# Mutating a minibinder against a Desulfovibrionaceae DGC domain protein

The surface this binder covers is mostly helical: methionines lie among charged and polar side chains along a helix near the target's C-terminus, beside another helical segment and a strand. The target is a DGC domain containing protein from Desulfovibrionaceae, possibly just one domain of it, and the binder is a 69-residue miniprotein with four helices.

Target sequence: MSDCCSRANVPLILACAGASNVGQMSNRIAVELTESEYGKLFCLAGIGGGIESFVKSAQAAEDIIVLDGCPVGCARKTLENIGVAPKNAFELTAMGMQKNKALRLDEAEVQRLVQEVKMGFAKNKMAARGSGTCCCG

Starting binder: GSAGFSPRERRILRQIIREFLHENRGIPLDSIDPEEVARYEEMVEANPGSLRYMMAHMSEAELERLANQ

Predicted structure:
């Protein structure tokens, strides 16, 4: 069943990689999640540029993880512009990271934030499971 | 800061970690090692902003589900 196969798909990951530590951290988290096959890094610029295939892929995605470094929310707003309201949005300054202009990252902070994004995604999946919406059971 | 979490926040945190281990590592909920939960709890307590951010974005029903597992 096609609707049952959606649980086999990993989330799309959209990150706003800016010229700041939090922008670089957003991208680094996305890379770590993709390399571990937890999600699939997707092209935010393709969506922002209105490339039809990218827009359609984002609109059709069952799960999206959105990573923004700061309250500007570039990745989140890019999705909102195409009518997508992601349920798994993370903002690194709200998660305790202090924005600065450094581009090198503390590796312990990388690993911590990767785990905390996974924790947030997992609790949302468990909450959705209680809704009884999936036909695959 | 690792300012202490309230007892309710600790129950919520521990359940988030248990669900994370279950979903991401395939460990049955009744088989989760309490020492592994404690290690993740220490990690989050050292930088508590993420838990507080997540809790600020949860409904009261979701918080109650997590607190009362």
């Amino acid at each position: 069943m096609s609707d049952c196969c959606s649980r086999a798909n990993v989330p799309l990951i959209l990150a706003c990689a800016g010229a700041s530590n939090v922008g670089q951290m957003s991208n680094r988290i996305a890379v770590e999640l993709t390399e571990s096959e937890y999600g699939k890094l997707f092209c935010l610029a393709g969506i922002g540029g209105g490339i039809e295939s990218f827009v359609k892929s984002a609109q059709a995605a069952e799960d999206i993880i959105v990573l923004d470094g700061c309250p500007v929310g570039c990745a989140r707003k890019t999705l909102e512009n195409i009518g997508v309201a992601p349920k798994n949005a993370f903002e690194l300054t709200a998660m305790g990271m202090q924005k600065n202009k450094a581009l090198r990252l503390d590796e312990a902070e990388v690993q911590r934030l990767v785990q905390e994004v996974k924790m947030g995604f997992a609790k949302n999946k468990m909450a959705a499971r209680g809704s009884g919406t999936c036909c695959c059971g | 800061g690792s300012a202490g979490f309230s007892p309710r926040e600790r129950r919520i945190l521990r359940q988030i970690i248990r669900e994370f281990l279950h979903e991401n590592r395939g460990i049955p909920l009744d088989s989760i090692d309490p020492e592994e939960v404690a290690r993740y709890e220490e990690m989050v307590e050292a930088n508590p902003g993420s838990l507080r951010y997540m809790m600020a974005h949860m409904s009261e029903a979701e918080l109650e589900r997590l607190a009362n597992q």

All structures and binding changes here are computed predictions, not measurements. Every mutation is in the binder, and each mutant is built on, and compared with, the best design so far.

## 1. M43→K and Y53→F

M43 in binder helix 2 rests against target R112 and Q115, while Y53 in helix 3 covers target E91, A94 and M95. With M43→K and Y53→F, predicted binding weakens sharply.

The mutant cannot be placed reliably on the target and is dropped. Lysine may be repelled by target R112, and phenylalanine lacks a hydroxyl that could suit the polar surroundings of target E91. Either could be responsible.

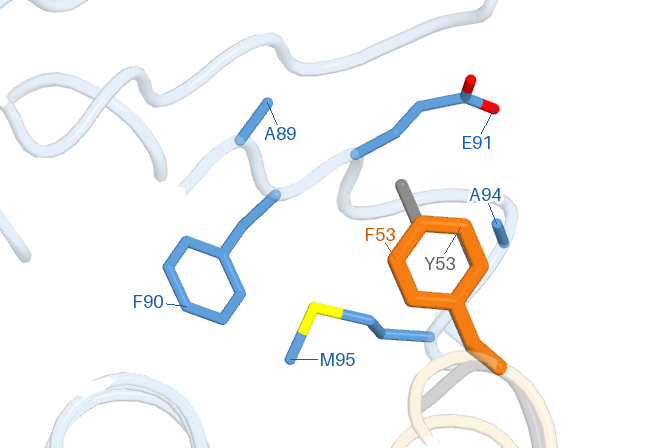
Y53→F overlaid on the earlier pose near target E91, A94 and M95, with the old side chain gray, the new one orange and target residues blue. The close-ups each come from a single predicted structure, whose polar contacts are dashed; the text follows the consensus of the predictions, so the two can differ.

## 2. E23→N and S50→A

E23 in binder helix 1 touches target A122 and M126 and forms a salt bridge with target R129. S50 in helix 3 hydrogen-bonds to target E116 and the backbone of target M95. If E23→N and S50→A are made, binding is expected to be badly compromised.

No dependable bound arrangement emerges, so the starting design stays. Alanine cannot make serine's side-chain hydrogen bonds, a plausible cost, though the effect of the shorter residue at 23 cannot be separated out.

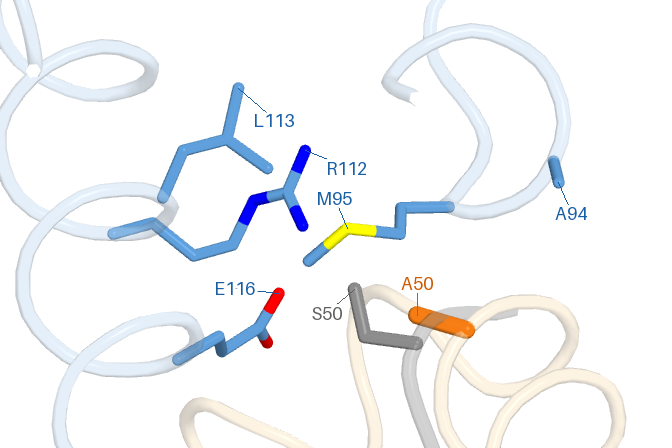
S50→A overlaid on the earlier pose, with target M95, R112 and E116.

## 3. Y53→I and M54→Q

These neighbors in binder helix 3 face different patches: Y53 meets target E91, A94 and M95, and M54 meets target K123. The Y53→I, M54→Q mutant is predicted to bind far less avidly than the best design so far.

Its position on the target is uncertain, and it is discarded. Trading a broad ring for a short branched chain, while making its neighbor polar, probably removes useful nonpolar packing.

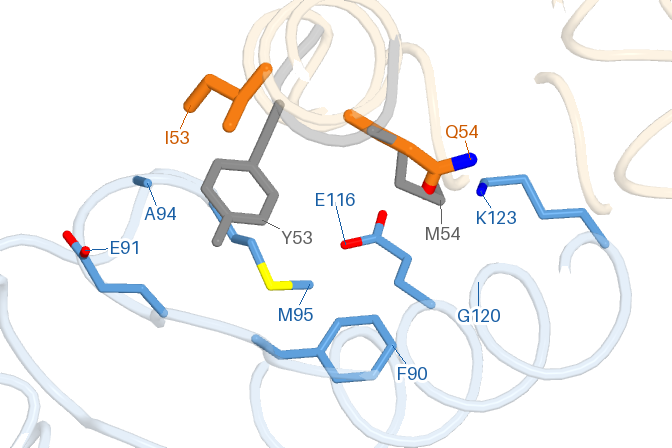
Y53→I and M54→Q overlaid on the earlier pose, with target E91, A94, M95 and K123.

## 4. N24→F and Y40→N

N24 in binder helix 1 hydrogen-bonds to target Y38, and Y40 in helix 2 lies against target Q115 and M119. With N24→F and Y40→N, the computed affinity falls steeply.

There is no trustworthy complex to inspect, and neither mutation is kept. Phenylalanine may be too bulky for a polar site, or asparagine too small to cover target M119.

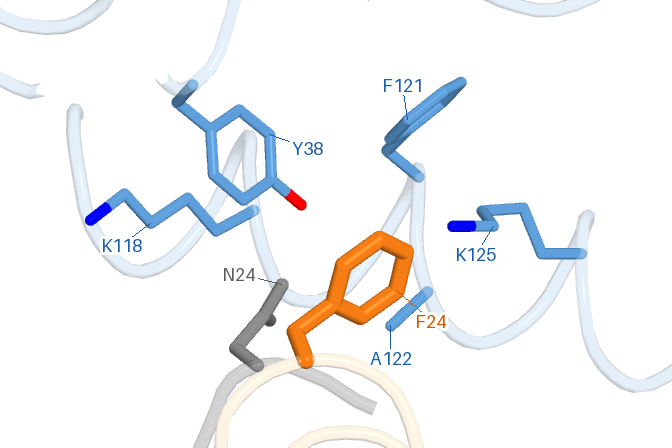
N24→F overlaid on the earlier pose, with target Y38, K118 and F121.

## 5. V44→L

V44 in binder helix 2 is one of several side chains surrounding target M119. If V44→L is introduced, the predicted verdict is severe impairment.

The mutant finds no convincing placement, so valine stays. Leucine is also hydrophobic and generally suits helices, which points to shape as the likely problem: its longer reach may crowd the cluster around target M119.

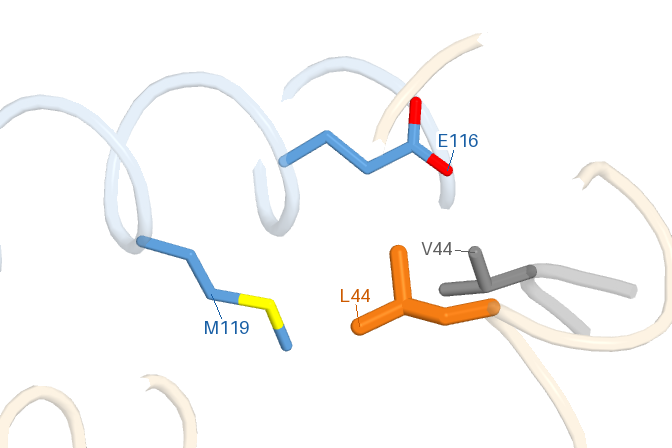
V44→L beside target E116 and M119.

## 6. M43→I and V44→S

In binder helix 2, M43 contacts target R112 and Q115, and V44 contacts target M119. With M43→I and V44→S, the modelled association seems to deteriorate greatly.

The binding geometry is unresolved, and the pair is rejected. Serine would give target M119 a smaller, polar neighbor, and isoleucine lacks methionine's flexible reach. Together with mutant 5, this suggests that position 44 needs a close nonpolar fit, although M43→I could account for this loss.

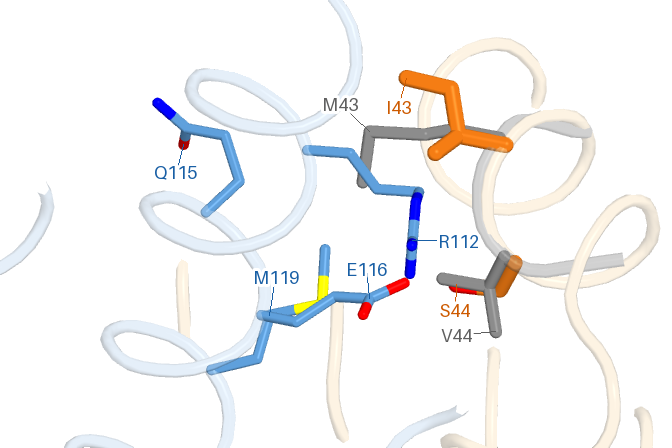
M43→I and V44→S overlaid on the earlier pose, with target R112, Q115 and M119.

## 7. G49→R

G49 in binder helix 3 only grazes target A94 and M95. With G49→R, predicted binding improves greatly, and this becomes the best design so far.

R49 lies against target G96, and binder M54 gains a contact with target E116. No salt bridge appears, so charge pairing is not the obvious explanation. The gain may come from added contact surface, and from replacing flexible glycine with a residue that steadies the helix.

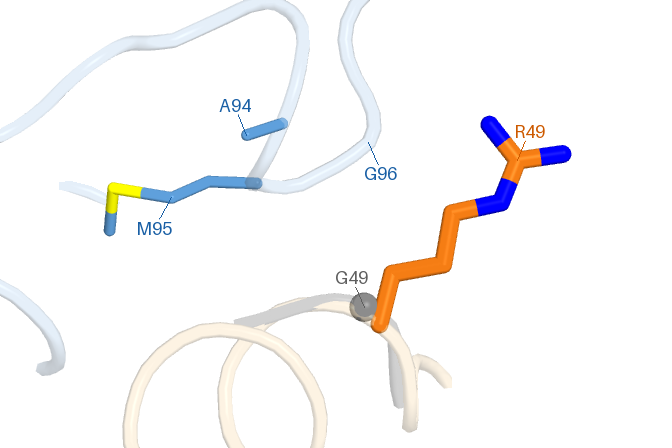
G49→R beside target A94, M95 and G96.

## 8. F20→M

F20 in binder helix 1 presses on target K118 and M119. If F20→M is made, binding is expected to suffer heavily.

No reliable complex results, and F20 is retained. A rigid, flat ring probably covers the target's methionine and the hydrocarbon stem of its lysine better than a thin, flexible chain can.

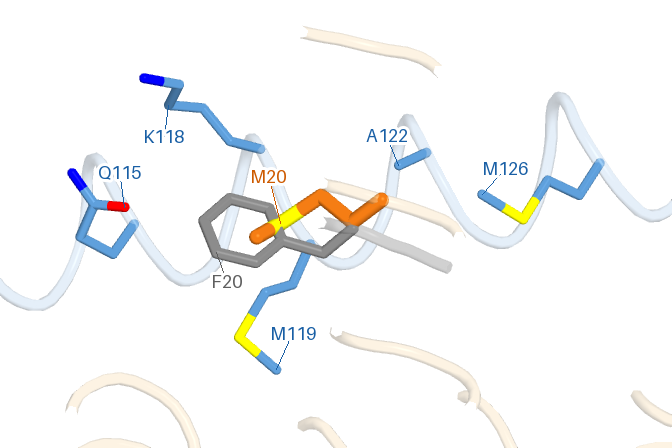
F20→M with target K118, M119 and A122.

## 9. N24→D

Binder N24 sits against target Y38 and hydrogen-bonds to it. The N24→D mutant is predicted to bind much less avidly than the best design so far, and is set aside.

D24 gives up target Y38 for a salt bridge with target K118. In this sequence the exchange apparently does not pay, perhaps because it puts another negative charge directly beside binder E23. A new salt bridge alone does not guarantee a gain.

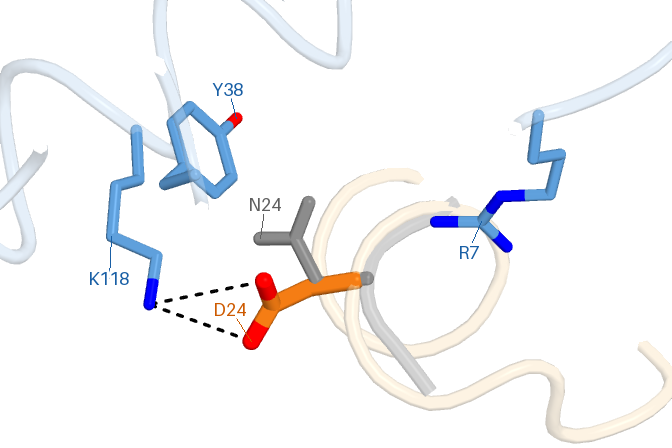
N24→D with target R7, Y38 and K118.

## 10. Y40→Q

The ring of Y40 in binder helix 2 spans target Q115 and M119. With Y40→Q, the computed affinity drops a long way.

The mutant has no well-defined position on the target, so tyrosine stays. This single mutation supports what mutant 4 could only suggest: an amide seems a poor substitute for an aromatic face next to target M119.

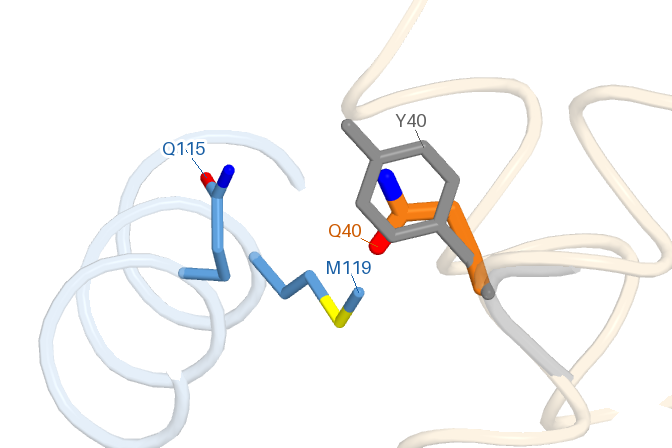
Y40→Q overlaid on the earlier pose, with target Q115 and M119.

## 11. E23→Q and R49→N

Binder E23 touches target A122 and M126 and pairs with target R129, while binder R49 rests on target G96. If E23→Q and R49→N are introduced, the computed verdict is major impairment.

The complex is too uncertain to interpret, and both mutations are dropped. Asparagine is shorter than arginine and less comfortable in a helix, so it may undo the gain at 49. Glutamine may contribute by giving up the charge at 23 without adding nonpolar surface.

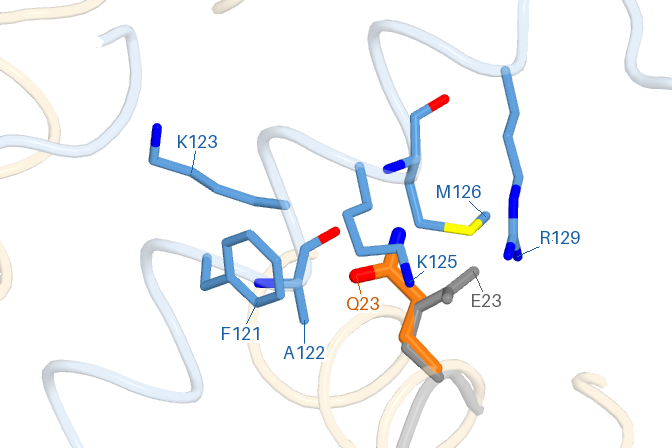
E23→Q overlaid on the earlier pose, with target A122, M126 and R129.

## 12. E23→I and M54→F

Binder E23 lies over target A122 and M126, bridging to target R129, and binder M54 contacts target E116 and K123. With E23→I and M54→F, the modelled association seems to improve, and both are carried forward.

I23 keeps the two nonpolar neighbors without the salt bridge, which is evidently dispensable here. F54 reaches target F90, M95, G120 and K123, and binder R49 picks up target M95. The ring plausibly fills space beside target G120, which has no side chain, while isoleucine suits an alanine and methionine patch. Neither mutation can be credited alone.

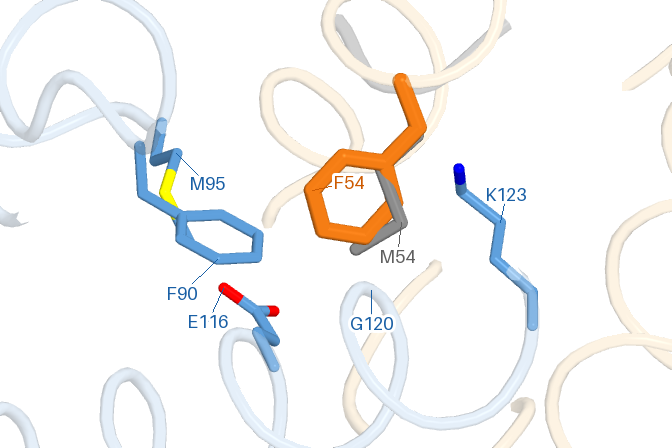
M54→F among target F90, M95, G120 and K123.

## 13. S50→T

S50 in binder helix 3 nestles against target M95 and E116, hydrogen-bonding to the backbone of the first and the side chain of the second. With S50→T, predicted binding improves, giving a new best design so far.

T50 preserves both bonds, while binder R49 loses touch with target M95 and binder Y53 with target E91. The contacts therefore do not explain the gain. Threonine's extra methyl may tighten the fit or hold the hydroxyl in place.

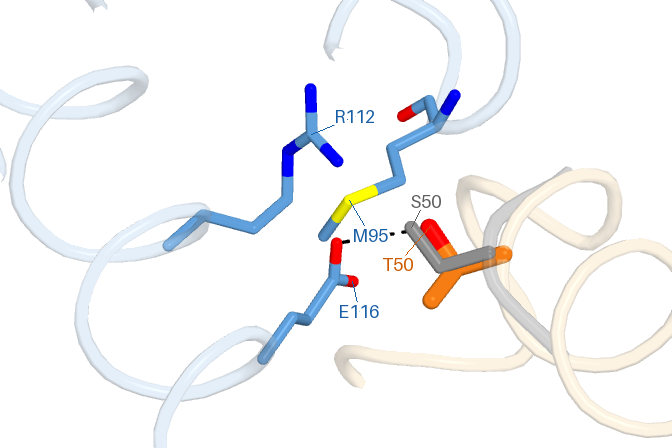
S50→T with target M95, R112 and E116.

## 14. N24→D and N47→E

Binder N24 now touches target K118 as well as hydrogen-bonding to target Y38. N47, in the loop before binder helix 3, contacts target R112 and hydrogen-bonds to the backbone of target M95. If N24→D and N47→E are made, binding is expected to improve, and the pair is kept.

D24 again forms a salt bridge with target K118, E47 lies against target G96 and R112, and binder Y53 regains target E91. Glutamate may complement the nearby arginine, though no salt bridge is seen there. N24→D alone fares badly in mutant 9, so either E47 outweighs its cost or the intervening mutations, perhaps the removal of binder E23, make aspartate acceptable.

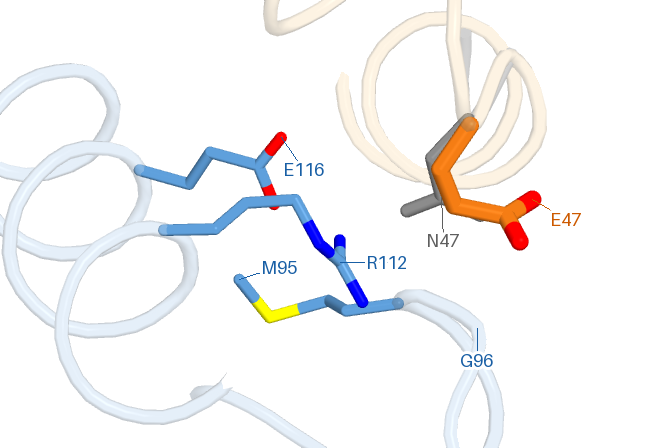
N47→E with target M95, G96 and R112.

## 15. T50→V and F54→M

Binder T50 hydrogen-bonds to target E116 and the target M95 backbone, and binder F54 sits among target F90, M95, G120 and K123. The T50→V, F54→M mutant is predicted to bind far less avidly than the best design so far, and is rejected.

Valine keeps threonine's neighbors but loses both hydrogen bonds, and M54 reaches only target E116 and K123. Binder Y53 loses target E91, and binder R65 loses target K123 and A127. A new hydrogen bond from binder R49 to the target G96 backbone does not compensate. The missing hydroxyl and missing ring are both plausible causes, consistent with mutants 2 and 12.

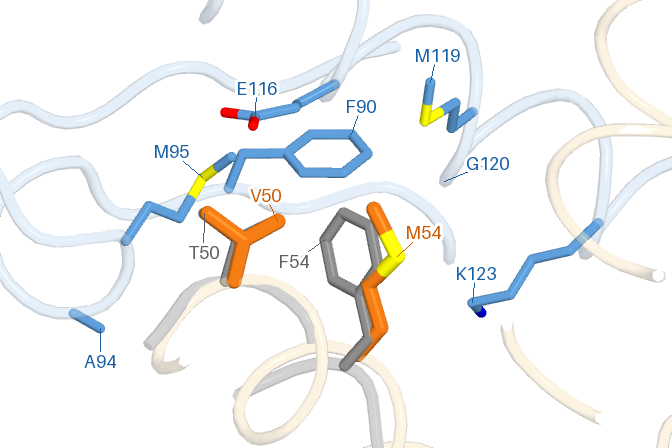
T50→V and F54→M with target F90, M95, E116, G120 and K123.

## 16. E47→S and R65→Y

Binder E47 touches target G96 and R112. R65 in binder helix 4 hydrogen-bonds to the target K123 backbone and lies along target M126 and A127. With E47→S and R65→Y, the modelled association seems to deteriorate sharply, so neither is adopted.

S47 hydrogen-bonds to target R112, but Y65 merely brushes target M126. Binder H22 and I23 also lose target M126, while binder E19, I23 and E62 gain target A122, K125 and A127, respectively. Losing arginine's backbone bond may unsettle this end of the interface, though removing the charge at 47 could matter too.

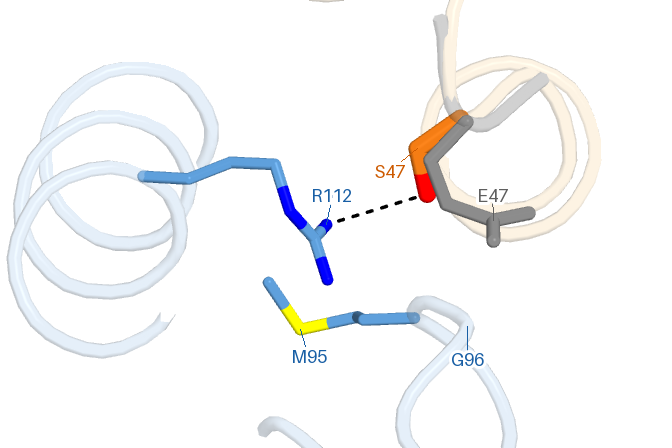
E47→S with target M95, G96 and R112.

## The resulting design

The best design overall is mutant 14, carrying E23→I, N24→D, N47→E, G49→R, S50→T and M54→F. Its interface is modelled with confidence, and its predicted binding is far better than that of the starting design.

Final binder: GSAGFSPRERRILRQIIREFLHIDRGIPLDSIDPEEVARYEEMVEAEPRTLRYFMAHMSEAELERLANQ

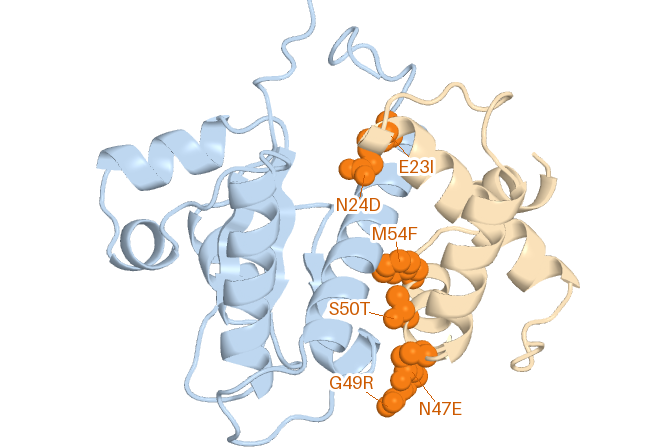
The whole final complex, with the target pale blue, the binder pale orange and side chains that differ from the start as orange spheres.

## What this target wants from a binder

The predictions favor a closely fitted nonpolar cluster around target M119, built from binder I16, I17, F20, Y40 and V44. Single mutations support aromatic rings at 20 and 40 and valine at 44, while 16 and 17 are untested.

Around target M95, they favor a hydroxyl at binder position 50, with threonine ahead of serine, and arginine over glycine at 49. Paired mutations also point to tyrosine at 53 and phenylalanine at 54.

At the edges, where the evidence is less direct, the favored design places I23 on target A122 and M126, M43 and E47 by target R112, and R65 at the target K123 backbone. Binder D24 pairs with target K118, but its value appears to depend on the surrounding sequence.

The predictions argue against replacing the interface rings with flexible or polar chains, enlarging binder position 44, removing the hydroxyl at 50, or assuming that a new salt bridge will repay the contacts it displaces.